The target is a 4Fe-4S dicluster domain-containing protein from an uncultured Roseibium species, or possibly one domain of it. Its site spans helices, strands and loops, with a hydrophobic patch lying beside an acidic stretch.

The target sequence is: MTLVITSTCIDVKDGVCTTVCPVDCIYEGERMFYIHPTECIECGMCESICPVDAIRYADEVEDEQRPFLALNEAAFLGGSGTVEEPGGWKKGDKPLKDPDELSVLVKRYSKEEVV

The starting binder is an antibody Fv with the sequence: VH: EVQLVESGGGVVQPGGSLRLSCVASGFTFSDYNMNWVRQAPGKGLEWVAFVRNKRNKKYYAESVRGRFTISRDDSKNTVFLQMDSLRPEDTAIYYCAKESFLRGPTGYTPLMDHWGQGTLVTVSS VL: QSALTQPASVSGSPGQSITISCTGTSSDTRGFYFLSWYRQHPGEAPKAIIFDVSTRPSGISNRFSGSKFGNTASLTISGLQAEDEADYYCAALLSHRNRLFGGGTKVTVL

Structure prediction before any mutation:
């Protein structure tokens, strides 16, 4: 189990969550941050400090946000289809490529947020 | 000045119930997570329960899961602990504690930085 | 679940240094990322004296220092004084869902 970054991080990317991660498992992407599913030790401090309340324990993710479980993992898939472990994030590292699935999810959550 | 004042302790028989209250002042209560921690007579500290300031998420020590319910009322700056099915081993001083992130050299670090003076619960026949 | 083991008691003479250990299991190192120390005088609430293994909150004397090596954290009190006689607890925040305290160490100033 891990923590997962969900839709309210998209295009906000506050980043304060990285300052509390003791294993540096939160990585900058193009439009959001991603939590590495096996490097994470499940301490939950990132969830507490996030100013936009974007982060959940994986087992507590709301039904409409559940696609972000797979999305956070997908950010770390290598060419072999296995989860790669980059070994920790440092500020200034090249952003990860957002998974292609993000654009589909953005359309879904943009409609829900605009009402 | 941060203050936390617990109340509602007392003597109760096994199987009984009590509701503890902790009234907070000196900070914006709705911005902070809250904990209950207990200490049996002559024993050490034991974490009991936690309530998140957002989404009202609640977590419990295994020893009290299913018997205790933590809750908060931000309009009254109060955190509660409803204790049901009390057992003699629940006899303790119960503290509420505020959780803050303190700025350190490399970022923010969580701490239970303010504690109340506690309220005594005695469970005996 | 992890346990944090502390000695039941430690004593020292005024002016000396003492060290209190806090040992986790060899298989569970998570607690040592957010490890803190609390002091409790008789009849009082606990007070935080060290957080993040080694950092002192404002107002805490530099006679208190913290460190870790492997699965053991240590609190050192130098220049021991009568007011240091108290119970001391290590605490690990494993997650919002799981917090541990060590069993406590009674410090006696001889």
């Amino acid at each position: 189990m891990t923590l997962v970054i969900t839709s309210t991080c998209i295009d906000v990317k506050d980043g304060v969550c990285t300052t509390v991660c003791p294993v540096d498992c939160i990585y900058e992407g193009e439009r959001m941050f991603y939590i590495h599913p096996t490097e994470c030790i499940e301490c939950g401090m990132c969830e507490s400090i996030c100013p936009v309340d974007a982060i959940r324990y994986a087992d507590e993710v709301e039904d409409e946000q559940r696609p972000f479980l797979a999305l956070n993992e997908a950010a770390f898939l290598g060419g072999s289809g296995t989860v790669e472990e980059p070994g920790g994030w440092k500020k200034g590292d090249k952003p990860l490529k957002d998974p292609d699935e993000l654009s589909v999810l953005v359309k879904r959550y943009s409609k829900e947020e605009v009402v | 000045e941060v203050q936390l004042v617990e109340s509602g302790g007392g003597v109760v028989q096994p199987g009984g119930s009590l509701r503890l209250s902790c009234v907070a002042s000196g900070f914006t209560f709705s911005d902070y997570n809250m904990n209950w921690v207990r200490q049996a007579p002559g024993k050490g500290l034991e974490w009991v329960a936690f309530v998140r300031n957002k989404r009202n998420k609640k977590y419990y020590a295994e020893s009290v899961r299913g018997r205790f319910t933590i809750s908060r009322d931000d309009s009254k700056n109060t955190v509660f602990l409803q204790m049901d099915s009390l057992r003699p081993e629940d006899t303790a001083i119960y503290y509420c504690a505020k959780e803050s992130f303190l700025r350190g050299p490399t970022g923010y670090t969580p701490l239970m930085d303010h504690w109340g003076q506690g309220t005594l619960v005695t469970v005996s026949s | 679940q992890s346990a944090l083991t502390q000695p039941a008691s430690v004593s020292g003479s005024p002016g000396q240094s003492i060290t209190i250990s806090c040992t986790g299991t060899s298989s569970d190192t998570r607690g040592f990322y957010f490890l803190s120390w609390y002091r409790q005088h008789p009849g009082e609430a606990p007070k935080a004296i060290i957080f993040d293994v080694s950092t002192r909150p404002s107002g805490i004397s530099n006679r208190f220092s913290g460190s870790k090596f492997g699965n053991t954290a240590s609190l050192t009190i130098s220049g021991l004084q009568a007011e240091d006689e108290a119970d001391y607890y290590c605490a690990a925040l494993l997650s919002h869902r799981n917090r541990l305290f060590g069993g406590g160490t009674k410090v006696t100033v001889l």

All structures and binding effects described here are computed, and none is measured. Numbering is sequential along each chain rather than by an antibody scheme. Antibody residues are marked heavy-chain or light-chain, and unmarked residues belong to the target. Each step modifies the best design so far, called the template, and is compared with it.

The first step puts glutamine in place of heavy-chain Arg55, methionine in place of heavy-chain Tyr59, and leucine in place of both heavy-chain Phe101 and light-chain Phe34. Computed binding goes down sharply. In the template's CDR-H2, the arginine forms salt bridges with Glu47 and Asp53 and the tyrosine hydrogen-bonds to Glu60, while the phenylalanines of CDR-H3 and CDR-L1 cover the hydrophobic patch around Met45. The variant cannot be placed reliably, so lost charge pairing and aromatic packing are only plausible causes.

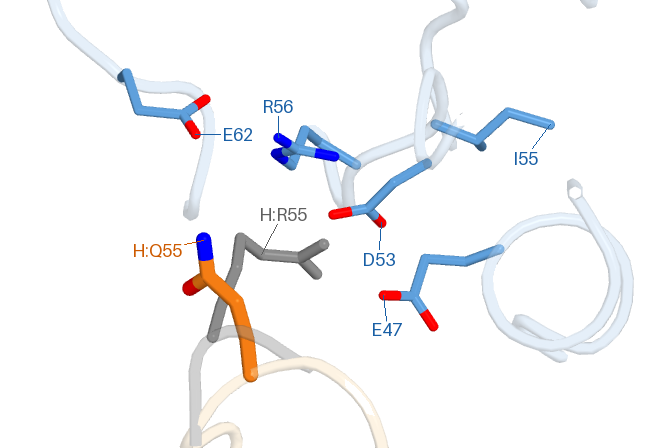
Glutamine in place of heavy-chain Arg55, overlaid on the template pose near Glu47, Asp53 and Arg56, with the old side chain gray, the new one orange and target residues blue. Here and below, any dashes link polar atoms that lie close in one sampled model; the text goes by what most predictions agree on, which may be fewer bonds.

The second step combines histidine in place of heavy-chain Arg55 with glycine in place of heavy-chain Thr106, light-chain Arg30 and light-chain Leu94. The modelled interaction gets weaker. Histidine, being shorter and mostly neutral, probably cannot maintain the salt bridges, and glycine removes the CDR-L1 side chain that rests on Ile41. The threonine and leucine only graze the target, and the new contacts are uncertain.

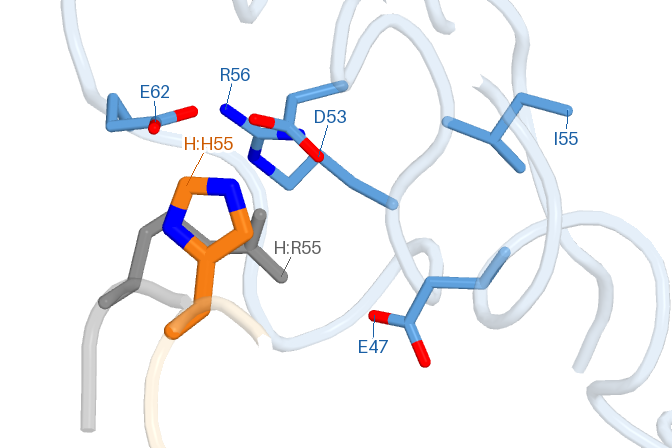
Histidine in place of heavy-chain Arg55, with Glu47, Asp53 and Arg56.

Asparagine in place of heavy-chain Tyr108, the third step, is expected to enhance affinity. The CDR-H3 tyrosine lies against Ile49, whereas the asparagine hydrogen-bonds to Thr19, both backbone to backbone and through its side chain. A small polar residue seems to suit the hydroxyl and exposed main chain of this helical threonine. The change is carried forward.

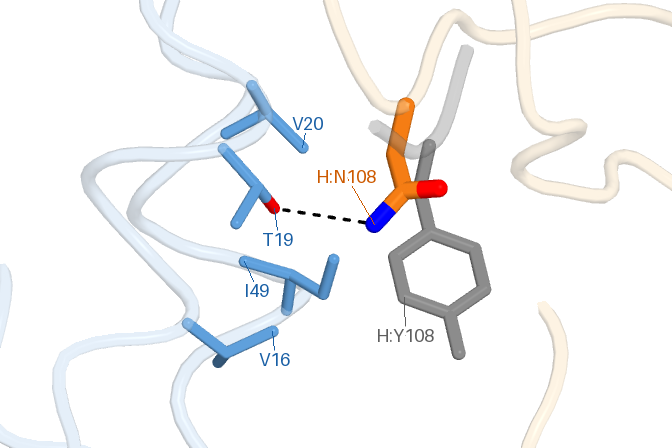
Asparagine in place of heavy-chain Tyr108, with Val16, Thr19, Val20 and Ile49.

The fourth step introduces histidine in place of heavy-chain Arg52 and Arg55, isoleucine in place of heavy-chain Pro110, and tyrosine in place of light-chain Arg97. The calculation strongly disfavors this set. The heavy-chain arginines pair with Glu47 and Asp53, the CDR-L3 arginine with Asp59 and Glu60, and the CDR-H3 proline touches Met45. No dependable pose emerges, but withdrawing so much positive charge from an acidic surface is a likely cost.

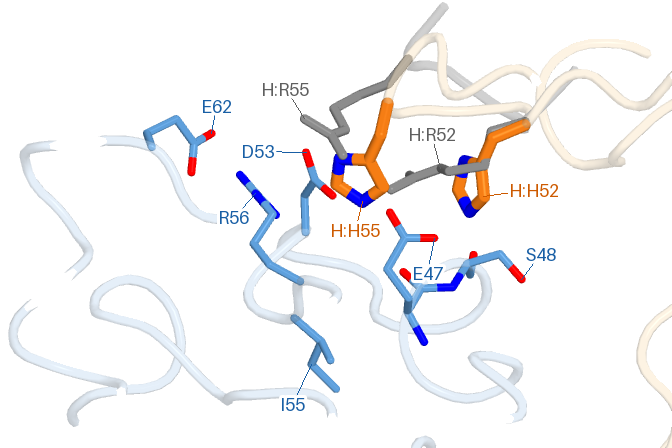
Histidines in place of heavy-chain Arg52 and Arg55, overlaid on the template pose near Glu47, Ser48 and Asp53.

In the fifth step, histidine in place of heavy-chain Asn33, isoleucine in place of heavy-chain Pro110, valine in place of light-chain Ser95 and methionine in place of light-chain His96 are predicted to destabilize the complex greatly. The template's CDR-H1 asparagine and CDR-L3 histidine both hydrogen-bond to Ser48, and that histidine also bonds to the Gly44 backbone. A methionine side chain cannot donate such bonds, which may matter, although the variant's geometry is unresolved.

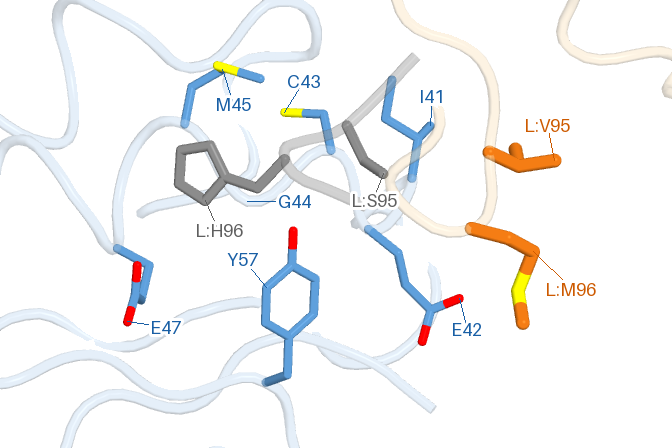
Methionine and valine in place of light-chain His96 and Ser95, overlaid on the template pose near Cys43, Gly44 and Met45.

The sixth step, confined to the heavy chain, puts lysine in place of Arg55, asparagine in place of Lys57, tyrosine in place of Asn108 and leucine in place of Pro110. The modelled interaction gets much weaker, with no trustworthy pose. Position 55 stays positive, but the set removes the lysine that pairs with Glu60 and the asparagine that bonds to Thr19, and either loss could contribute.

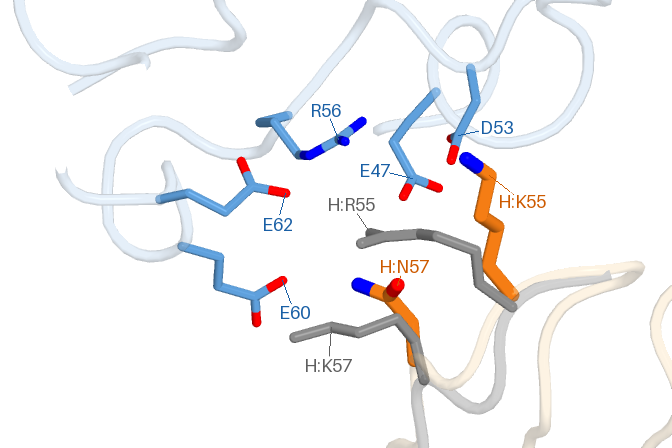
Lysine and asparagine in place of heavy-chain Arg55 and Lys57, overlaid on the template pose near Glu47, Asp53 and Glu60.

The seventh step has leucine in place of heavy-chain Asn108, glycine in place of light-chain Arg30, histidine in place of light-chain Tyr33 and glutamate in place of light-chain His96. Computed binding falls steeply. These positions supply the Thr19 bonds, CDR-L1 packing on Ile41 and the CDR-L3 hold on Gly44 and Ser48. The new arrangement is uncertain, but the glutamate might also be repelled by nearby Glu47.

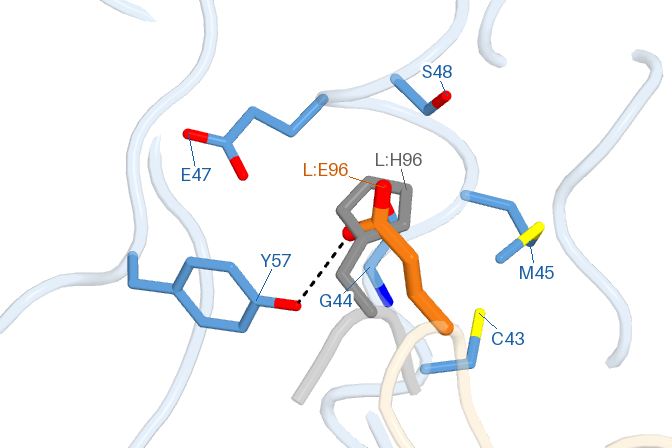
Glutamate in place of light-chain His96, with Gly44, Glu47 and Ser48.

Phenylalanine in place of heavy-chain Tyr59, isoleucine in place of heavy-chain Asn108, tyrosine in place of light-chain His96 and asparagine in place of light-chain Arg97 make up the eighth step. They are expected to reduce affinity substantially. Each alters a polar group that engages the target, at Glu60, Thr19, Ser48 or Asp59. Without a reliable structure, the loss of these interactions remains an inference.

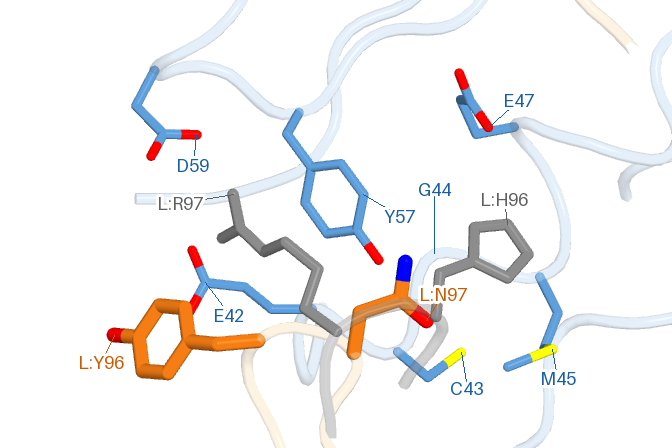
Tyrosine and asparagine in place of light-chain His96 and Arg97, overlaid on the template pose near Cys43, Tyr57 and Asp59.

The ninth step uses phenylalanine in place of heavy-chain Tyr59, glycine in place of heavy-chain Asn108, isoleucine in place of light-chain Phe34 and tyrosine in place of light-chain Arg97. It is heavily disfavored by the calculation, which settles on no clear pose. The hydroxyl and charge facing Glu60 disappear again, this time with the ring that covers Pro22, Cys43 and Met45, so both polar and hydrophobic contacts may suffer.

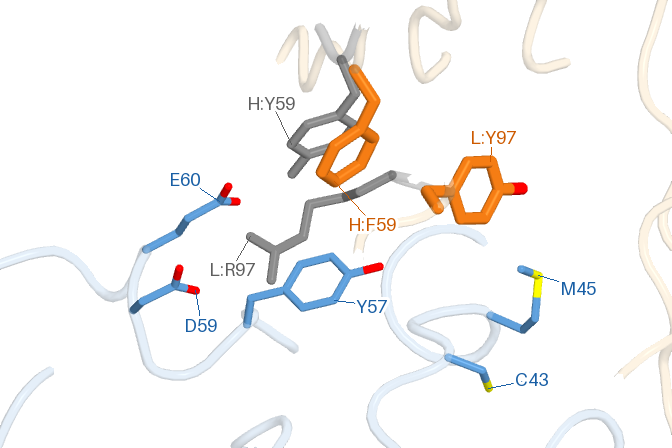
Tyrosine in place of light-chain Arg97 and phenylalanine in place of heavy-chain Tyr59, overlaid on the template pose near Tyr57, Asp59 and Glu60.

With arginine in place of light-chain Tyr33, the tenth step, computed binding goes down markedly. This CDR-L1 ring sits against Pro22, Val23 and Ile41. Where the arginine would lie is unclear, but these nonpolar residues offer its charge no partner, and the result suggests that they prefer an uncharged packing surface.

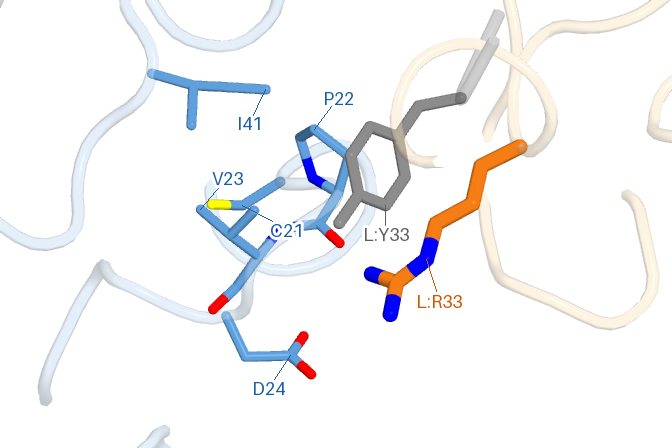
Arginine in place of light-chain Tyr33, with Pro22, Val23, Asp24 and Ile41.

The eleventh step brings leucine in place of heavy-chain Arg52, phenylalanine in place of light-chain Tyr33, histidine in place of light-chain Leu93 and glutamine in place of light-chain His96. The modelled interaction gets much stronger, and all four changes enter the template. The glutamine keeps the hydrogen bonds to Cys43, Gly44 and Ser48, adds bonding to Glu47, and engages Tyr57 through packing and its own backbone. It leaves Met45, which the new CDR-L3 histidine now touches from a position previously without steady contact.

The phenylalanine retains Pro22 and Ile41 but not Val23. The new leucine gives up the arginine's salt bridges yet still lies against Glu47, while heavy-chain Tyr59 gains a hydrogen bond to Glu47 and heavy-chain Asn33 bonds to the Ser48 backbone. Neutral donors may therefore satisfy Glu47 well, although no single change can be credited.

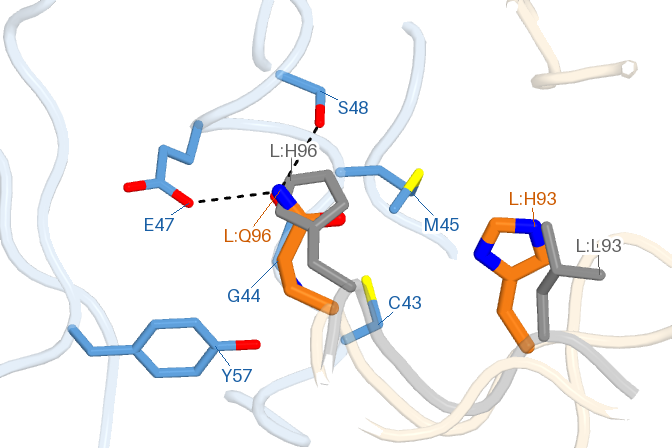
Glutamine and histidine in place of light-chain His96 and Leu93, with Met45, Glu47, Ser48 and Tyr57.

In the twelfth step, aspartate in place of heavy-chain Lys54 is predicted to destabilize the complex. The CDR-H2 lysine lies along Pro51 and Asp53, whereas the aspartate makes no lasting contact, perhaps because it is short and shares the charge of Asp53. The salt bridge from heavy-chain Arg55 to Glu47 and the bond from heavy-chain Asn33 to Ser48 also disappear.

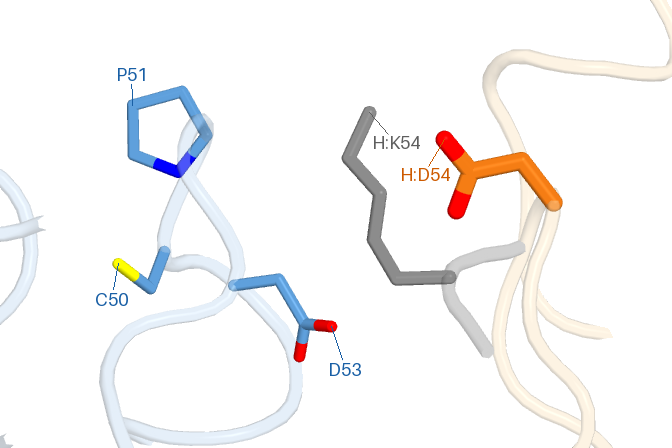
Aspartate in place of heavy-chain Lys54, with Cys50, Pro51 and Asp53.

The thirteenth step gives the heavy chain aspartate in place of Leu52, arginine in place of Lys57, tyrosine in place of Phe101 and serine in place of Thr106. A large reduction in affinity is expected. The aspartate brings negative charge close to Glu47, and the tyrosine hydrogen-bonds to Ser48 but loses Val20 and Ile49. The arginine keeps the Glu60 salt bridge while approaching the like-charged Arg56, and the serine still only brushes Thr19. Repulsion and poorer hydrophobic coverage probably combine.

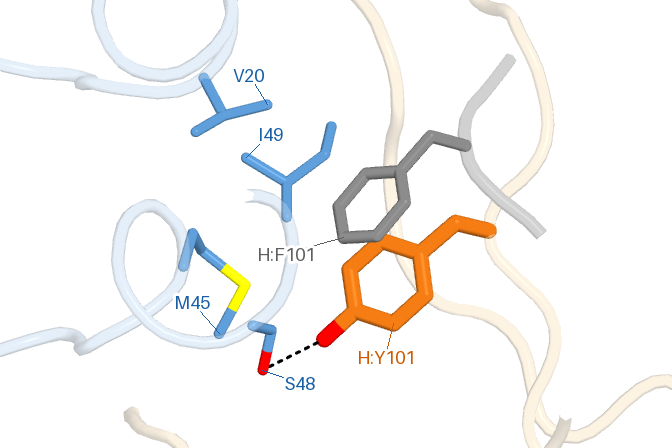
Tyrosine in place of heavy-chain Phe101, with Val20, Met45, Ser48 and Ile49.

The fourteenth step puts glutamate in place of heavy-chain Arg103, aspartate in place of heavy-chain Thr106, leucine in place of light-chain Gly31 and valine in place of light-chain Leu94. Computed binding goes up, and this variant becomes the template. None of these residues does more than graze the target, before or after. Nearby, light-chain Ser95 gains packing on Cys43 and light-chain Arg97 on Tyr57, while light-chain Gln96 loses its bond to Gly44. The contacts do not clearly explain the gain.

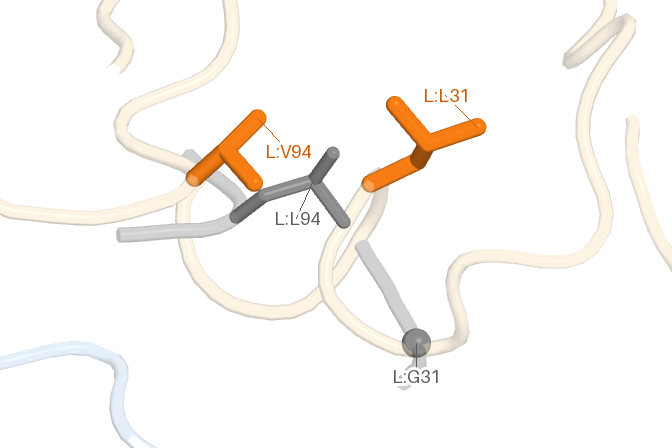
Valine in place of light-chain Leu94 and leucine in place of light-chain Gly31, with no target residue near enough to be drawn.

Valine in place of heavy-chain Leu52, isoleucine in place of heavy-chain Arg55, arginine in place of heavy-chain Phe101 and asparagine in place of light-chain Phe33 form the fifteenth step. The calculation disfavors it by a wide margin. The pose shifts, and the CDR-H2 salt bridges to Glu47, Asp53 and Glu60 are lost. The new arginine pairs with Asp14 instead of covering the hydrophobic patch, and the asparagine meets Met45 rather than Pro22 and Ile41. Together, the replaced residues appear to help orient the antibody.

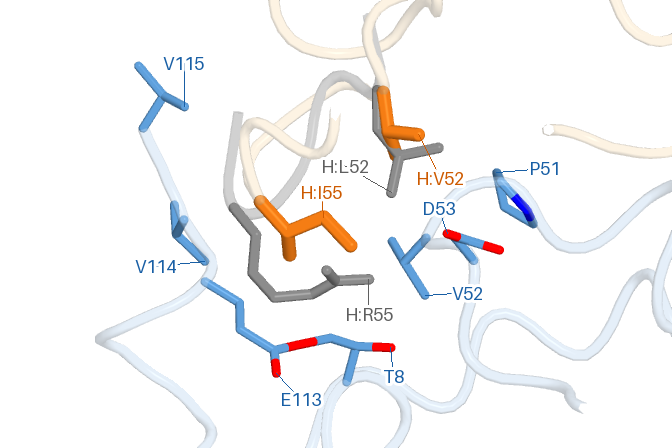
Isoleucine and valine in place of heavy-chain Arg55 and Leu52, with the template overlaid on the new pose near Pro51, Val52 and Asp53.

The sixteenth step introduces glutamine in place of heavy-chain Asn33, arginine in place of heavy-chain Leu52 and Gly107, and proline in place of light-chain Gln96. The modelled interaction gets far weaker. The arginines restore salt bridges at heavy-chain position 52 and add contact with Pro22, but the new glutamine scarcely meets Ser48. Proline, which has no hydrogen-bond donor, keeps only the packing on Gly44. The lost bonds to Cys43, Glu47, Ser48 and Tyr57 plausibly outweigh the gains.

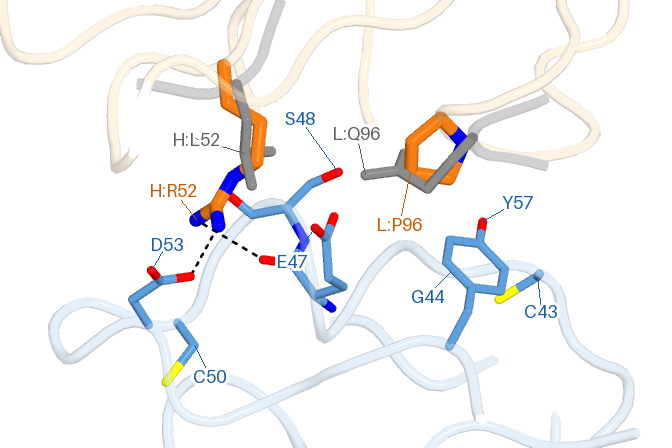
Proline in place of light-chain Gln96 and arginine in place of heavy-chain Leu52, with Cys43, Gly44, Glu47, Ser48 and Asp53.

Lysine in place of heavy-chain Tyr59, the seventeenth step, is predicted to destabilize the complex severely. The tyrosine hydrogen-bonds to Glu47 and Glu60 and rests against Tyr57, whereas the lysine only skims Cys43 and Tyr57 and forms no salt bridge. The backbone bond between light-chain Gln96 and Cys43 is also lost, as is the bond from heavy-chain Asn33 to Ser48. Even among acidic residues, a flexible cation seems a poor substitute for a rigid ring with a well-placed hydroxyl.

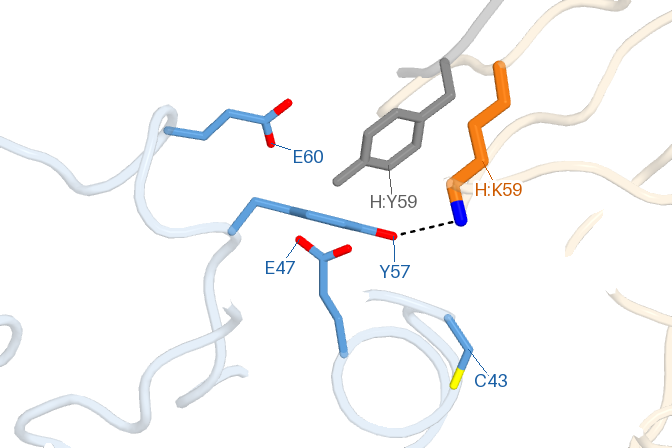
Lysine in place of heavy-chain Tyr59, with Cys43, Glu47, Tyr57 and Glu60.

The best design is the template from the fourteenth step, which has a confidently modelled interface and is predicted to bind far better than the start. It carries heavy-chain Leu52, Glu103, Asp106 and Asn108, together with light-chain Leu31, Phe33, His93, Val94 and Gln96.

Its sequence is: VH: EVQLVESGGGVVQPGGSLRLSCVASGFTFSDYNMNWVRQAPGKGLEWVAFVLNKRNKKYYAESVRGRFTISRDDSKNTVFLQMDSLRPEDTAIYYCAKESFLEGPDGNTPLMDHWGQGTLVTVSS VL: QSALTQPASVSGSPGQSITISCTGTSSDTRLFFFLSWYRQHPGEAPKAIIFDVSTRPSGISNRFSGSKFGNTASLTISGLQAEDEADYYCAAHVSQRNRLFGGGTKVTVL

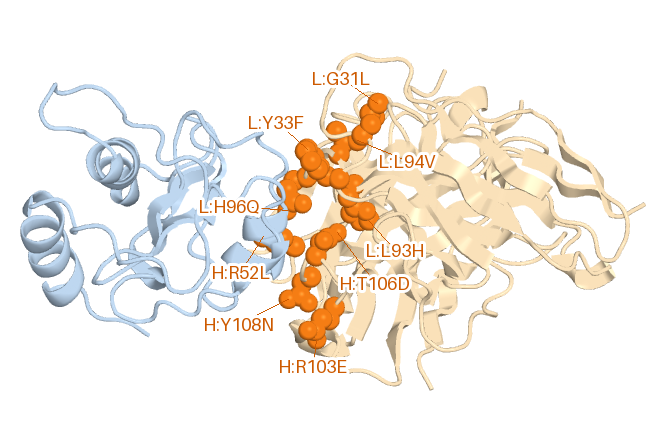
The whole final complex, with the target pale blue, the binder pale orange and the side chains that differ from the start as orange spheres.

The predictions favor a binder that covers Val20, Pro22, Ile41, Met45 and Ile49 with uncharged rings, supplied here by heavy-chain Phe101 and Pro110 and light-chain Phe33 and Phe34. Beside this patch they favor neutral hydrogen-bonding side chains: heavy-chain Asn108 at Thr19, heavy-chain Tyr59 between Glu47 and Glu60, heavy-chain Asn33 at Ser48, and light-chain Gln96 at Glu47 and Ser48, with its backbone paired to Cys43. Toward Asp53, Asp59 and Glu60 they favor long basic residues, namely heavy-chain Lys54, Arg55 and Lys57 and light-chain Arg97. Single changes support the preferences at heavy-chain positions 54, 59 and 108 and light-chain position 33, while the rest are inferred from contacts and combined changes.

The calculations argue against arginine at light-chain position 33, lysine at heavy-chain position 59 and aspartate at heavy-chain position 54. Less directly, they disfavor acids facing Glu47 and proline at light-chain position 96. Although the site is acidic, positive charge appears useful only where it reaches a partner without displacing packing or hydrogen bonds.